The target was a bacterial phage gp6-like head-tail connector protein.

Target sequence: MDEKVYFRLSYETMTADTEDFINGCLERAGRADCNDPDAEIAWARSAIELWYHLAMAGRAPEDVADRDHLRLTGMLLRAPTAEQRSWQQ

Starting nanobody, numbered sequentially along the chain: QVQLVESGGGLAQAGGSLRLSCAASGRTSGIYINAWFRQPPGKEREFVAAGLSDGSGSYYADSVKGRFTISRDNAKNTVYLQMNSLKPEDTAVYYCAALLRDGSSRSFFRWYWGQGTQVTVSS

This is the structural model for those sequences.
């Protein structure tokens, strides 16, 4: 008998939950009282990379996953970051 | 390592058009996403457009949707920003950027930036 733990998670649910995580990071990074906005952006970026890895491991269609990858990345590109702020100096 | 050089900036009239080019050199095979940013006078740099390097998808800031188009010529390793229906508020230094896969890891990406080209739109 196979002792592996199996669970069910649709691509759509995994992607929506990842987006919710990213939105939380961006909301906290945008608050004036945020202690470390750059850490929040780094966590959001890492979440996108992990999500893409899992999407490919789960054999999501590449065209669908790549378009969602661009969209999620676009959310970060629109947010101010220390990295983006340093480019302005 | 990738180097990006913008060109095609200049002076345009309101309602006019310009096409910006971004020529990539170096290890261009790793480019995954191409993007354009701009910095208006006295303002912070802002996102304009991004696209997958294979041309299969694009994403735009709301202020430029329907007027600007990102595209790529793979034979020339060049990304374009076609800017139509230009407005004075499009006046900015425009920067191209590329997101590259780290060659030693499929899970890591790094941004590279050009030095910018000036676009001025007069009323």
């Amino acid at each position: 008998m196979d002792e592996k733990v199996y669970f069910r998670l649709s691509y759509e649910t995994m992607t929506a939950d990842t987006e919710d995580f990213i939105n939380g990071c961006l909301e906290r990074a945008g608050r004036a009282d945020c202690n470390d906005p750059d850490a929040e952006i780094a966590w959001a970026r890492s979440a996108i990379e992990l999500w893409y890895h899992l999407a490919m491991a789960g054999r999501a269609p590449e065209d669908v996953a790549d378009r969602d990858h661009l969209r999620l990345t676009g959310m970060l590109l629109r947010a101010p970051t220390a990295e983006q702020r340093s480019w302005q100096q | 390592q990738v180097q990006l050089v913008e060109s095609g900036g200049g002076l345009a009239q309101a309602g006019g058009s310009l096409r910006l080019s971004c020529a990539a050199s170096g290890r261009t095979s790793g480019i995954y996403i191409n993007a354009w940013f701009r910095q208006p006078p006295g303002k912070e740099r802002e996102f304009v457009a991004a696209g997958l390097s294979d041309g299969s998808g694009s994403y735009y800031a709301d202020s430029v949707k329907g007027r600007f188009t990102i595209s790529r010529d793979n034979a020339k390793n060049t990304v374009y920003l076609q800017m139509n229906s230009l407005k004075p508020e499009d006046t900015a230094v425009y920067y191209c950027a590329a997101l590259l896969r780290d060659g030693s890891s499929r899970s890591f990406f790094r941004w590279y930036w050009g030095q910018g080209t000036q676009v001025t739109v007069s009323s």

Every structure and binding effect described here was predicted by computation, and none was measured.

## Step 1: binder Gly57 and Phe109

The changes p.Gly57Leu and p.Phe109Trp were made together. In CDR2, Gly57 had grazed target Leu70, while Phe109 in CDR3 had rested against target Glu49 and His69. The result was a predicted loss, and the starting sequence remained the parent. No reliable bound arrangement emerged. Both changes added bulk, so crowding was plausible, but neither could be singled out.

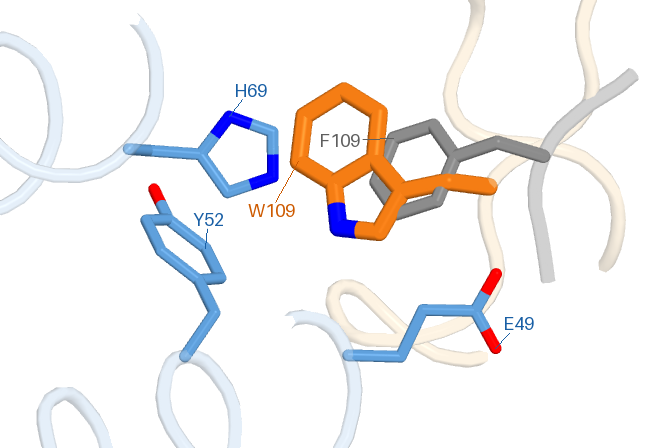
The p.Phe109Trp change beside target Glu49, Tyr52 and His69, with the old side chain gray, the new one orange and target residues blue. Dashes in these pictures mark polar contacts in a single prediction; some don't hold up in repeat predictions, and the text doesn't count them.

## Step 2: binder Leu52

The change p.Leu52Met replaced a CDR2 leucine that lay against target Asp66, Arg67 and Leu70. It brought a predicted loss and was dropped. The variant could not be placed confidently on the target. Methionine is also hydrophobic, so leucine's compact, branched shape may have mattered.

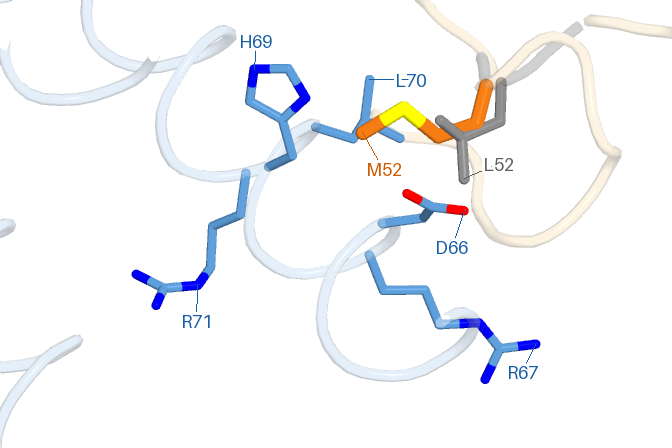
The p.Leu52Met variant laid onto the earlier pose, near target Asp66, Arg67, His69, Leu70 and Arg71.

## Step 3: binder Ile33 and Leu52

This step paired p.Ile33Leu with p.Leu52Gln. Ile33 in CDR1 had contacted target Leu70 and Thr73, and Leu52 had covered target Asp66, Arg67 and Leu70. A predicted loss ruled the pair out. The binding geometry was again uncertain. Reshaping one neighbor of target Leu70 while making another polar probably disturbed the hydrophobic packing there.

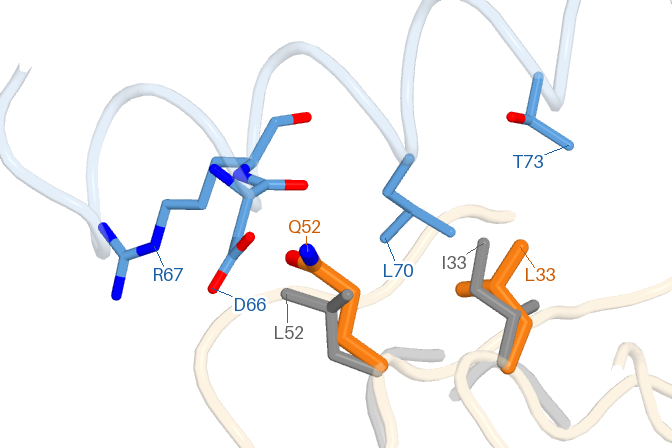
The p.Ile33Leu and p.Leu52Gln changes laid onto the earlier pose, with target Asp66, Arg67, Leu70 and Thr73.

## Step 4: binder Tyr59

With p.Tyr59His, a smaller ring replaced the CDR2 tyrosine that spanned target Leu70, Gly74 and Arg78. This too was a predicted loss, leaving the parent sequence in place. No dependable complex was obtained. Histidine may have surrendered some packing without offering the arginine a favorable charge.

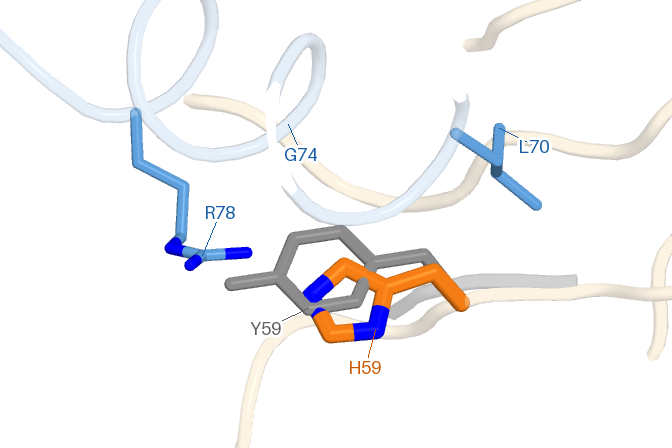
The p.Tyr59His change near target Leu70, Gly74 and Arg78.

## Step 5: binder Ala50 and Ser56

Two CDR2 positions changed, through p.Ala50Trp and p.Ser56Trp. Ala50 had lightly touched target Leu70 and Leu77, and the backbone of Ser56 had hydrogen-bonded to target Arg67. The pair was discarded after a predicted loss. Its placement on the target was unresolved, though two large rings may simply have needed more room than was available.

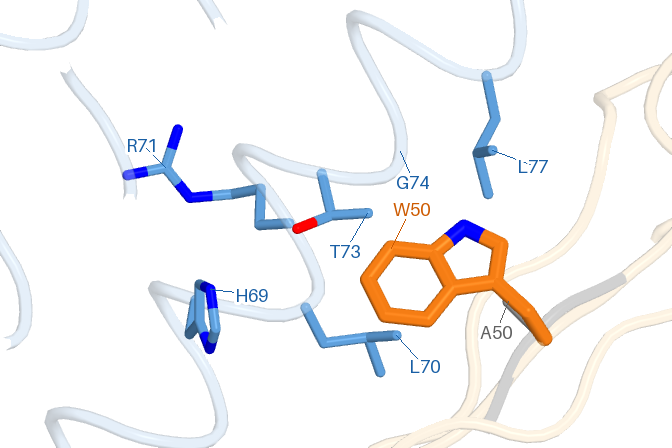
The p.Ala50Trp change laid onto the earlier pose, among target His69, Leu70, Arg71, Thr73, Gly74 and Leu77.

## Step 6: binder Tyr59

The change p.Tyr59Glu put an acid in place of the ring lying across target Leu70, Gly74 and Arg78. It produced a predicted gain and entered the parent sequence. Glu59 packed against target Leu70 and Arg71 and formed a salt bridge with Arg78. That arginine lost its bridge to binder Asp62 but gained a hydrogen bond to the backbone of binder Tyr60. Removing the ring may have let it settle against the backbone, with the negative charge possibly helping.

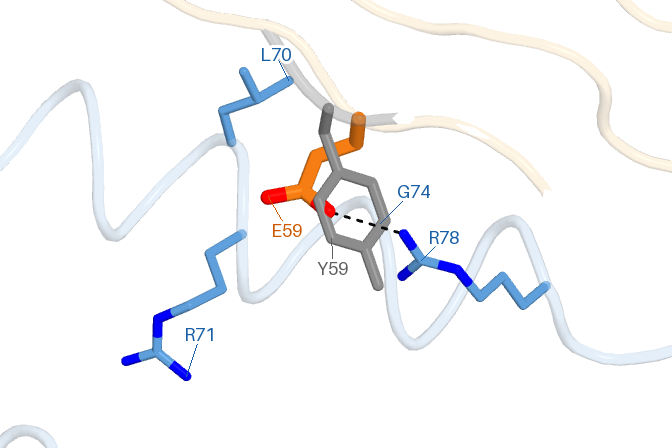
The p.Tyr59Glu change with target Leu70, Arg71, Gly74 and Arg78.

## Step 7: binder Gly57

Next, p.Gly57Ala added a methyl group where glycine had only skimmed target Leu70. A predicted gain followed, and the change was kept. Ala57 met target Arg67 and binder Phe109 picked up target Tyr52, although binder Glu59 left target Arg71. Alanine probably supplied a little packing while restraining the flexible CDR2 loop.

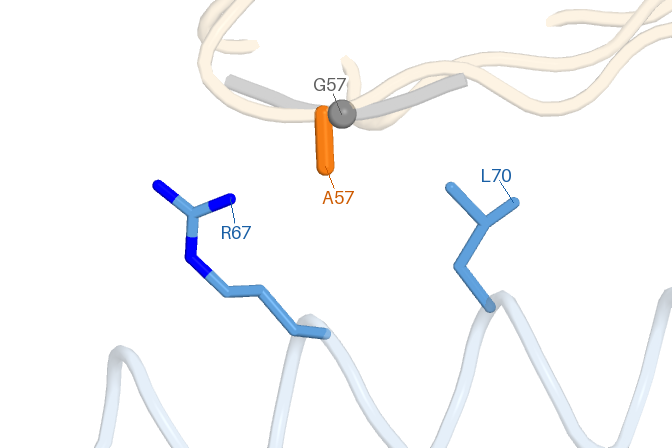
The p.Gly57Ala change next to target Arg67 and Leu70.

## Step 8: binder Phe108

In CDR3, p.Phe108Asn removed a ring that made only glancing contact with target Glu49. Predicted binding was essentially unchanged, and the parent sequence stood. Asn108 had no lasting partner, and binder Glu44 lost contact with target Arg85. The ring seemed to have contributed little.

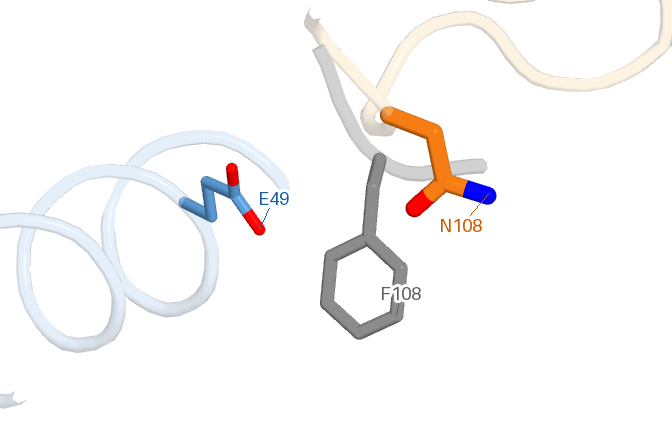
The p.Phe108Asn change near target Glu49.

## Step 9: binder Glu59 and Arg106

Here p.Glu59Ile accompanied p.Arg106Asn. Glu59 had touched target Leu70 and paired with Arg78, while Arg106 in CDR3 had leaned on target His53. Together they gave a predicted gain, and both were carried forward.

Ile59 kept the Leu70 contact without the salt bridge, and Asn106 just reached target Tyr52. Binder Leu52 gained packing on target Arg67, while binder Glu44 and Arg45 lost target Arg85 and Trp87, respectively. A hydrophobic partner for Leu70 may have been worth more than the charge pair, but this step could not divide the credit between the changes.

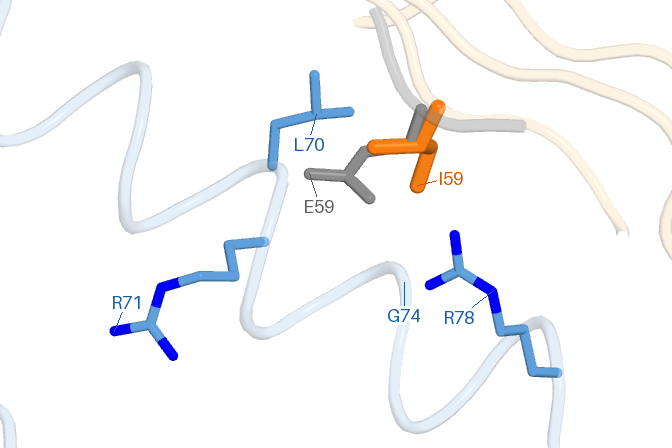
The p.Glu59Ile change with target Leu70, Arg71, Gly74 and Arg78.

## Step 10: binder Ala50 and Ser56

The changes p.Ala50Ser and p.Ser56Asp made CDR2 more polar. Ala50 had sat at the edge of target Leu70 and Leu77, and Ser56 had by now only brushed target Arg67. The predicted loss was large, and neither change was retained.

Ser50 kept the faint leucine contacts, Asp56 found no stable partner, and binder Arg101 in CDR3 lost its salt bridge to target Glu62. A hydroxyl beside the leucines or an unpaired acid near this partly acidic surface could each have been costly.

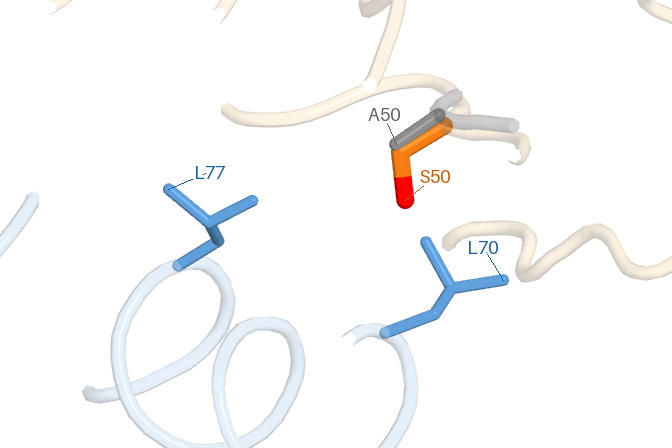
The p.Ala50Ser change beside target Leu70 and Leu77.

## Step 11: binder Tyr32

The change p.Tyr32Phe removed the hydroxyl from a CDR1 residue that hydrogen-bonded to target Asp66 and packed against Asp66 and His69. There was no clear predicted gain or loss, so tyrosine stayed. Phe32 preserved the packing without the hydrogen bond, and binder Ala57 pressed more closely on target Arg67. The ring appeared to matter more than its hydroxyl.

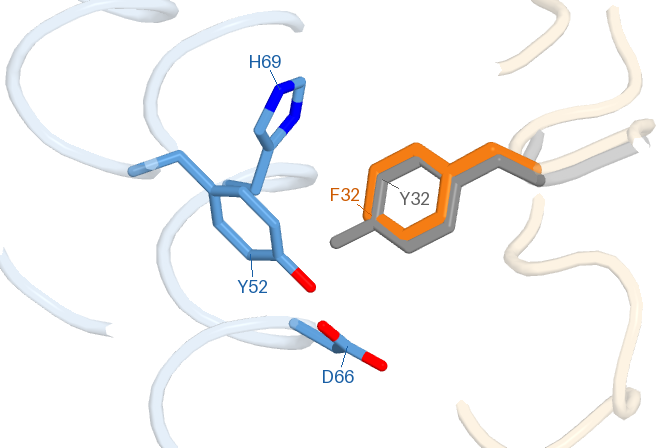
The p.Tyr32Phe change with target Tyr52, Asp66 and His69.

## Step 12: binder Ala50 and Ala57

Two small residues were enlarged by p.Ala50Tyr and p.Ala57Leu. Ala50 had marginal contact with target Leu70 and Leu77, as had Ala57 with target Arg67 and Leu70. A large predicted loss left the parent sequence as it was.

Tyr50 packed against target Leu70, Gly74 and Leu77, and Leu57 against Arg67 and Leu70. Binder Arg45 and Phe108 also reached target Trp87 and Glu49, respectively. However, binder Phe47 lost target Leu77, binder Leu52 lost target Arg67, and the binder's Tyr60 backbone released target Arg78. The added bulk apparently made new contacts at the expense of better ones.

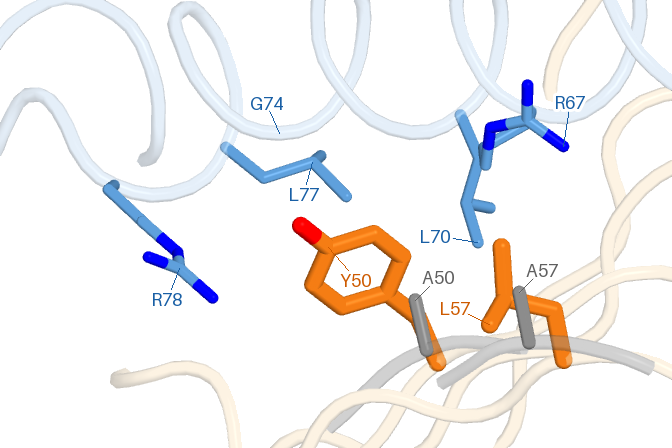
The p.Ala50Tyr and p.Ala57Leu changes against target Arg67, Leu70, Gly74, Leu77 and Arg78.

## Step 13: binder Gly103

The change p.Gly103Pro affected a CDR3 residue with no persistent target contact. It was predicted to be neutral and was not adopted. Pro103 likewise stayed clear of the target, suggesting that stiffening this part of the loop mattered little.

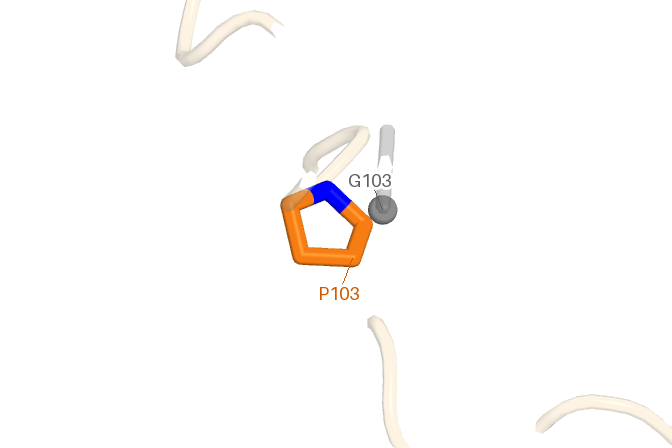
The p.Gly103Pro change, with no target residue close enough to be drawn.

## Step 14: binder Ile59

With p.Ile59Val, the side chain resting on target Leu70 became one carbon shorter. Isoleucine was retained, because the change gave a predicted loss. Val59 still packed on Leu70, so the contacts alone did not explain the result. Valine may have covered the leucine less completely.

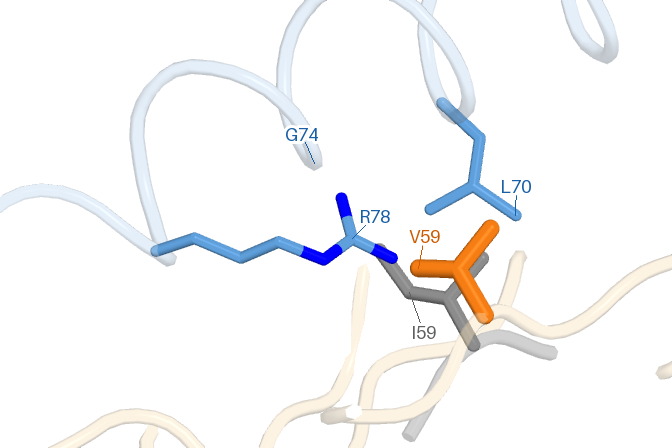
The p.Ile59Val change near target Leu70, Gly74 and Arg78.

## Step 15: binder Ala57

The reversion p.Ala57Gly removed a methyl group in light contact with target Arg67 and Leu70. It led to a predicted loss and was set aside. Gly57 grazed only Leu70, and binder Arg101 lost a hydrogen bond to target Tyr52, although binder Phe37 gained target Gln84. As in step 7, alanine outperformed glycine, perhaps by steadying the loop as much as by touching the target.

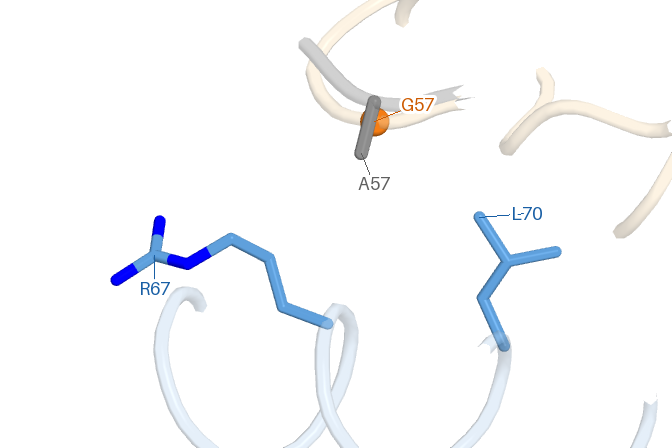
The p.Ala57Gly change beside target Arg67 and Leu70.

## Step 16: binder Ile33

This time p.Ile33Leu was made alone, at the residue seated on target Leu70 and Thr73. The outcome was a predicted loss, and Ile33 remained. Leu33 lost Thr73 and scarcely reached Leu70, while binder Leu52 slipped off target Arg67. Since the two side chains are isomers, isoleucine's branch near the backbone probably provided the better fit.

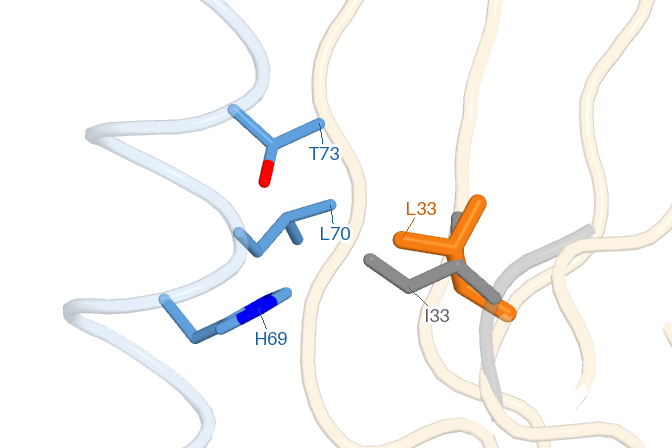
The p.Ile33Leu change with target His69, Leu70 and Thr73.

## Step 17: binder Asn106

The change p.Asn106Pro replaced a residue on the fringe of target Tyr52. Neither a gain nor a loss was predicted, and the parent sequence was kept. Pro106 made no steady contact, which suggested that the asparagine's light touch was dispensable.

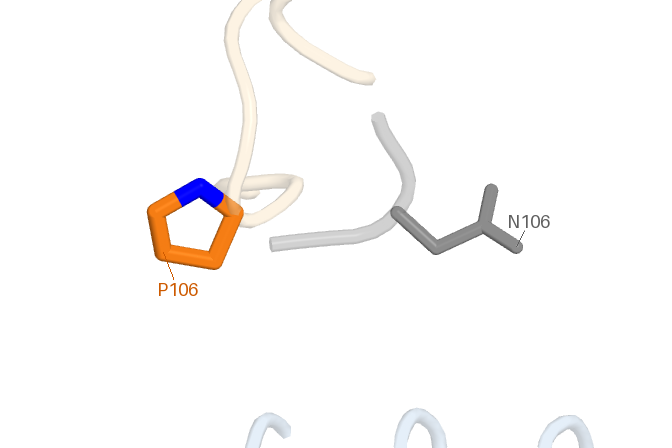
The p.Asn106Pro change, with the old binder laid onto the new pose and no target residue close enough to be drawn.

## Step 18: binder Asn106 and Phe109

This step combined p.Asn106Arg with p.Phe109Glu. Asn106 had brushed target Tyr52, and Phe109 had packed against target Glu49 and Tyr52. Predicted binding stayed about level, so the pair was not taken up.

Arg106 reached target His53, Met56 and Ala57, while Glu109 had no consistent partner. Binder Phe108 moved onto target Tyr52 and His69, and binder Leu52 lost target Arg67. The new CDR3 contacts may have compensated for the missing ring, so the result did not show that Phe109 could be removed on its own.

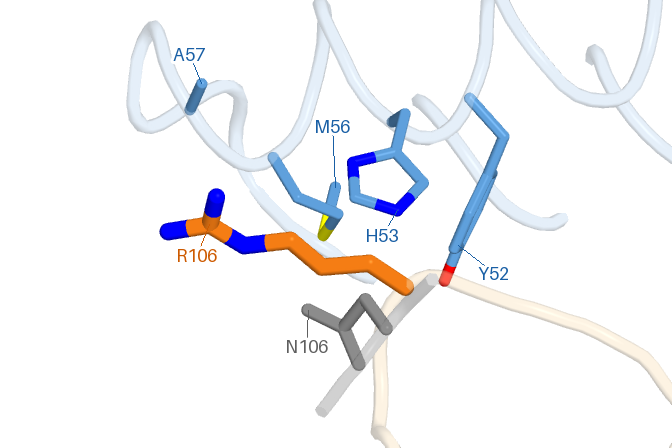
The p.Asn106Arg change near target Tyr52, His53, Met56 and Ala57.

## Step 19: binder Ile59

The change p.Ile59Tyr restored the starting residue where isoleucine had been lying against target Leu70. It caused a large predicted loss and was rejected.

Tyr59 covered target Leu70, Gly74 and Arg78 and hydrogen-bonded to Arg78. Binder Tyr32, Arg45 and Ala57 also gained contacts with target His69, Trp87 and Arg67, respectively. Yet the binder's Tyr60 backbone lost target Arg78, and binder Arg101 lost its bridge to target Glu62. In keeping with step 6, the ring seemed to hold Arg78 away from the backbone, a cost that its extra contacts did not repay.

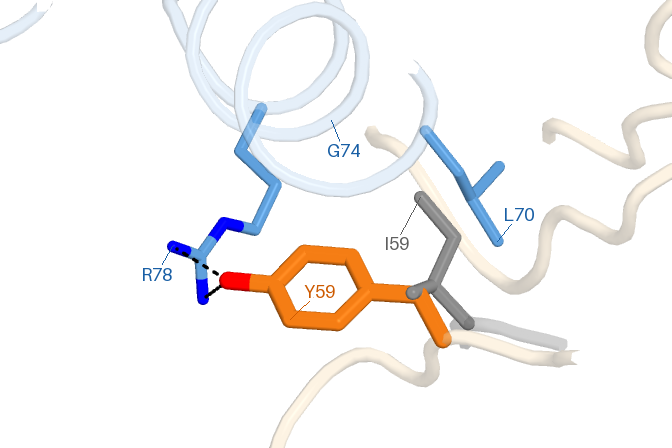
The p.Ile59Tyr change with target Leu70, Gly74 and Arg78.

## What the predictions favored

The best design was the parent sequence from step 9, carrying p.Gly57Ala, p.Tyr59Ile and p.Arg106Asn. It showed a large predicted gain over the start, with moderate confidence in the modelled interface.

Final sequence: QVQLVESGGGLAQAGGSLRLSCAASGRTSGIYINAWFRQPPGKEREFVAAGLSDGSASIYADSVKGRFTISRDNAKNTVYLQMNSLKPEDTAVYYCAALLRDGSSNSFFRWYWGQGTQVTVSS

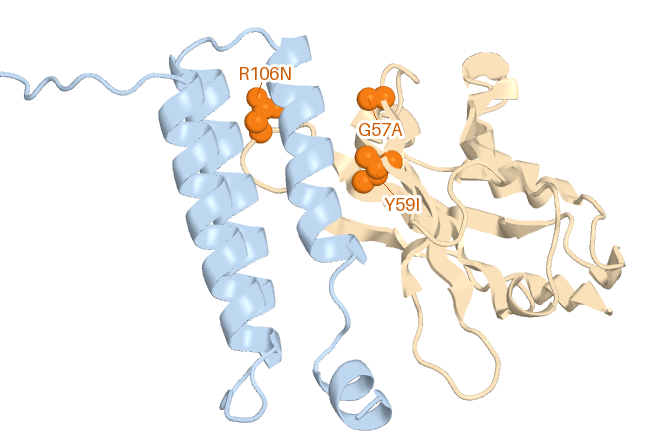
The whole final complex, with the target pale blue, the binder pale orange and the side chains that differ from the start as orange spheres.

The predictions favored closely fitted, branched hydrophobic side chains around target Leu70, supplied by binder Ile33, Leu52 and Ile59. Even similar replacements gave predicted losses at all three. Binder position 57 did best as alanine. Ala50 and Ser56 were best left alone, although they were only changed in pairs.

Along the same helical face, binder framework residues Phe37 and Phe47 joined Trp111 of CDR3 in covering target Leu77, an arrangement never tested by substitution. Target Asp66 and His69 took either tyrosine or phenylalanine at binder position 32. Binder Phe109 lay against target Glu49 and Tyr52, while binder positions 103, 106 and 108 tolerated the replacements tried.

Two polar interactions accompanied the best design: the binder's Tyr60 backbone bonded to target Arg78, and binder Arg101 paired with target Glu62 and Asp66. Every large predicted loss broke the Arg78 bond, the Glu62 bridge or both. The predictions therefore favored preserving these interactions and the snug packing on Leu70, while avoiding a ring at binder position 59 and combinations of bulky or polar changes in CDR2, even where they added contacts.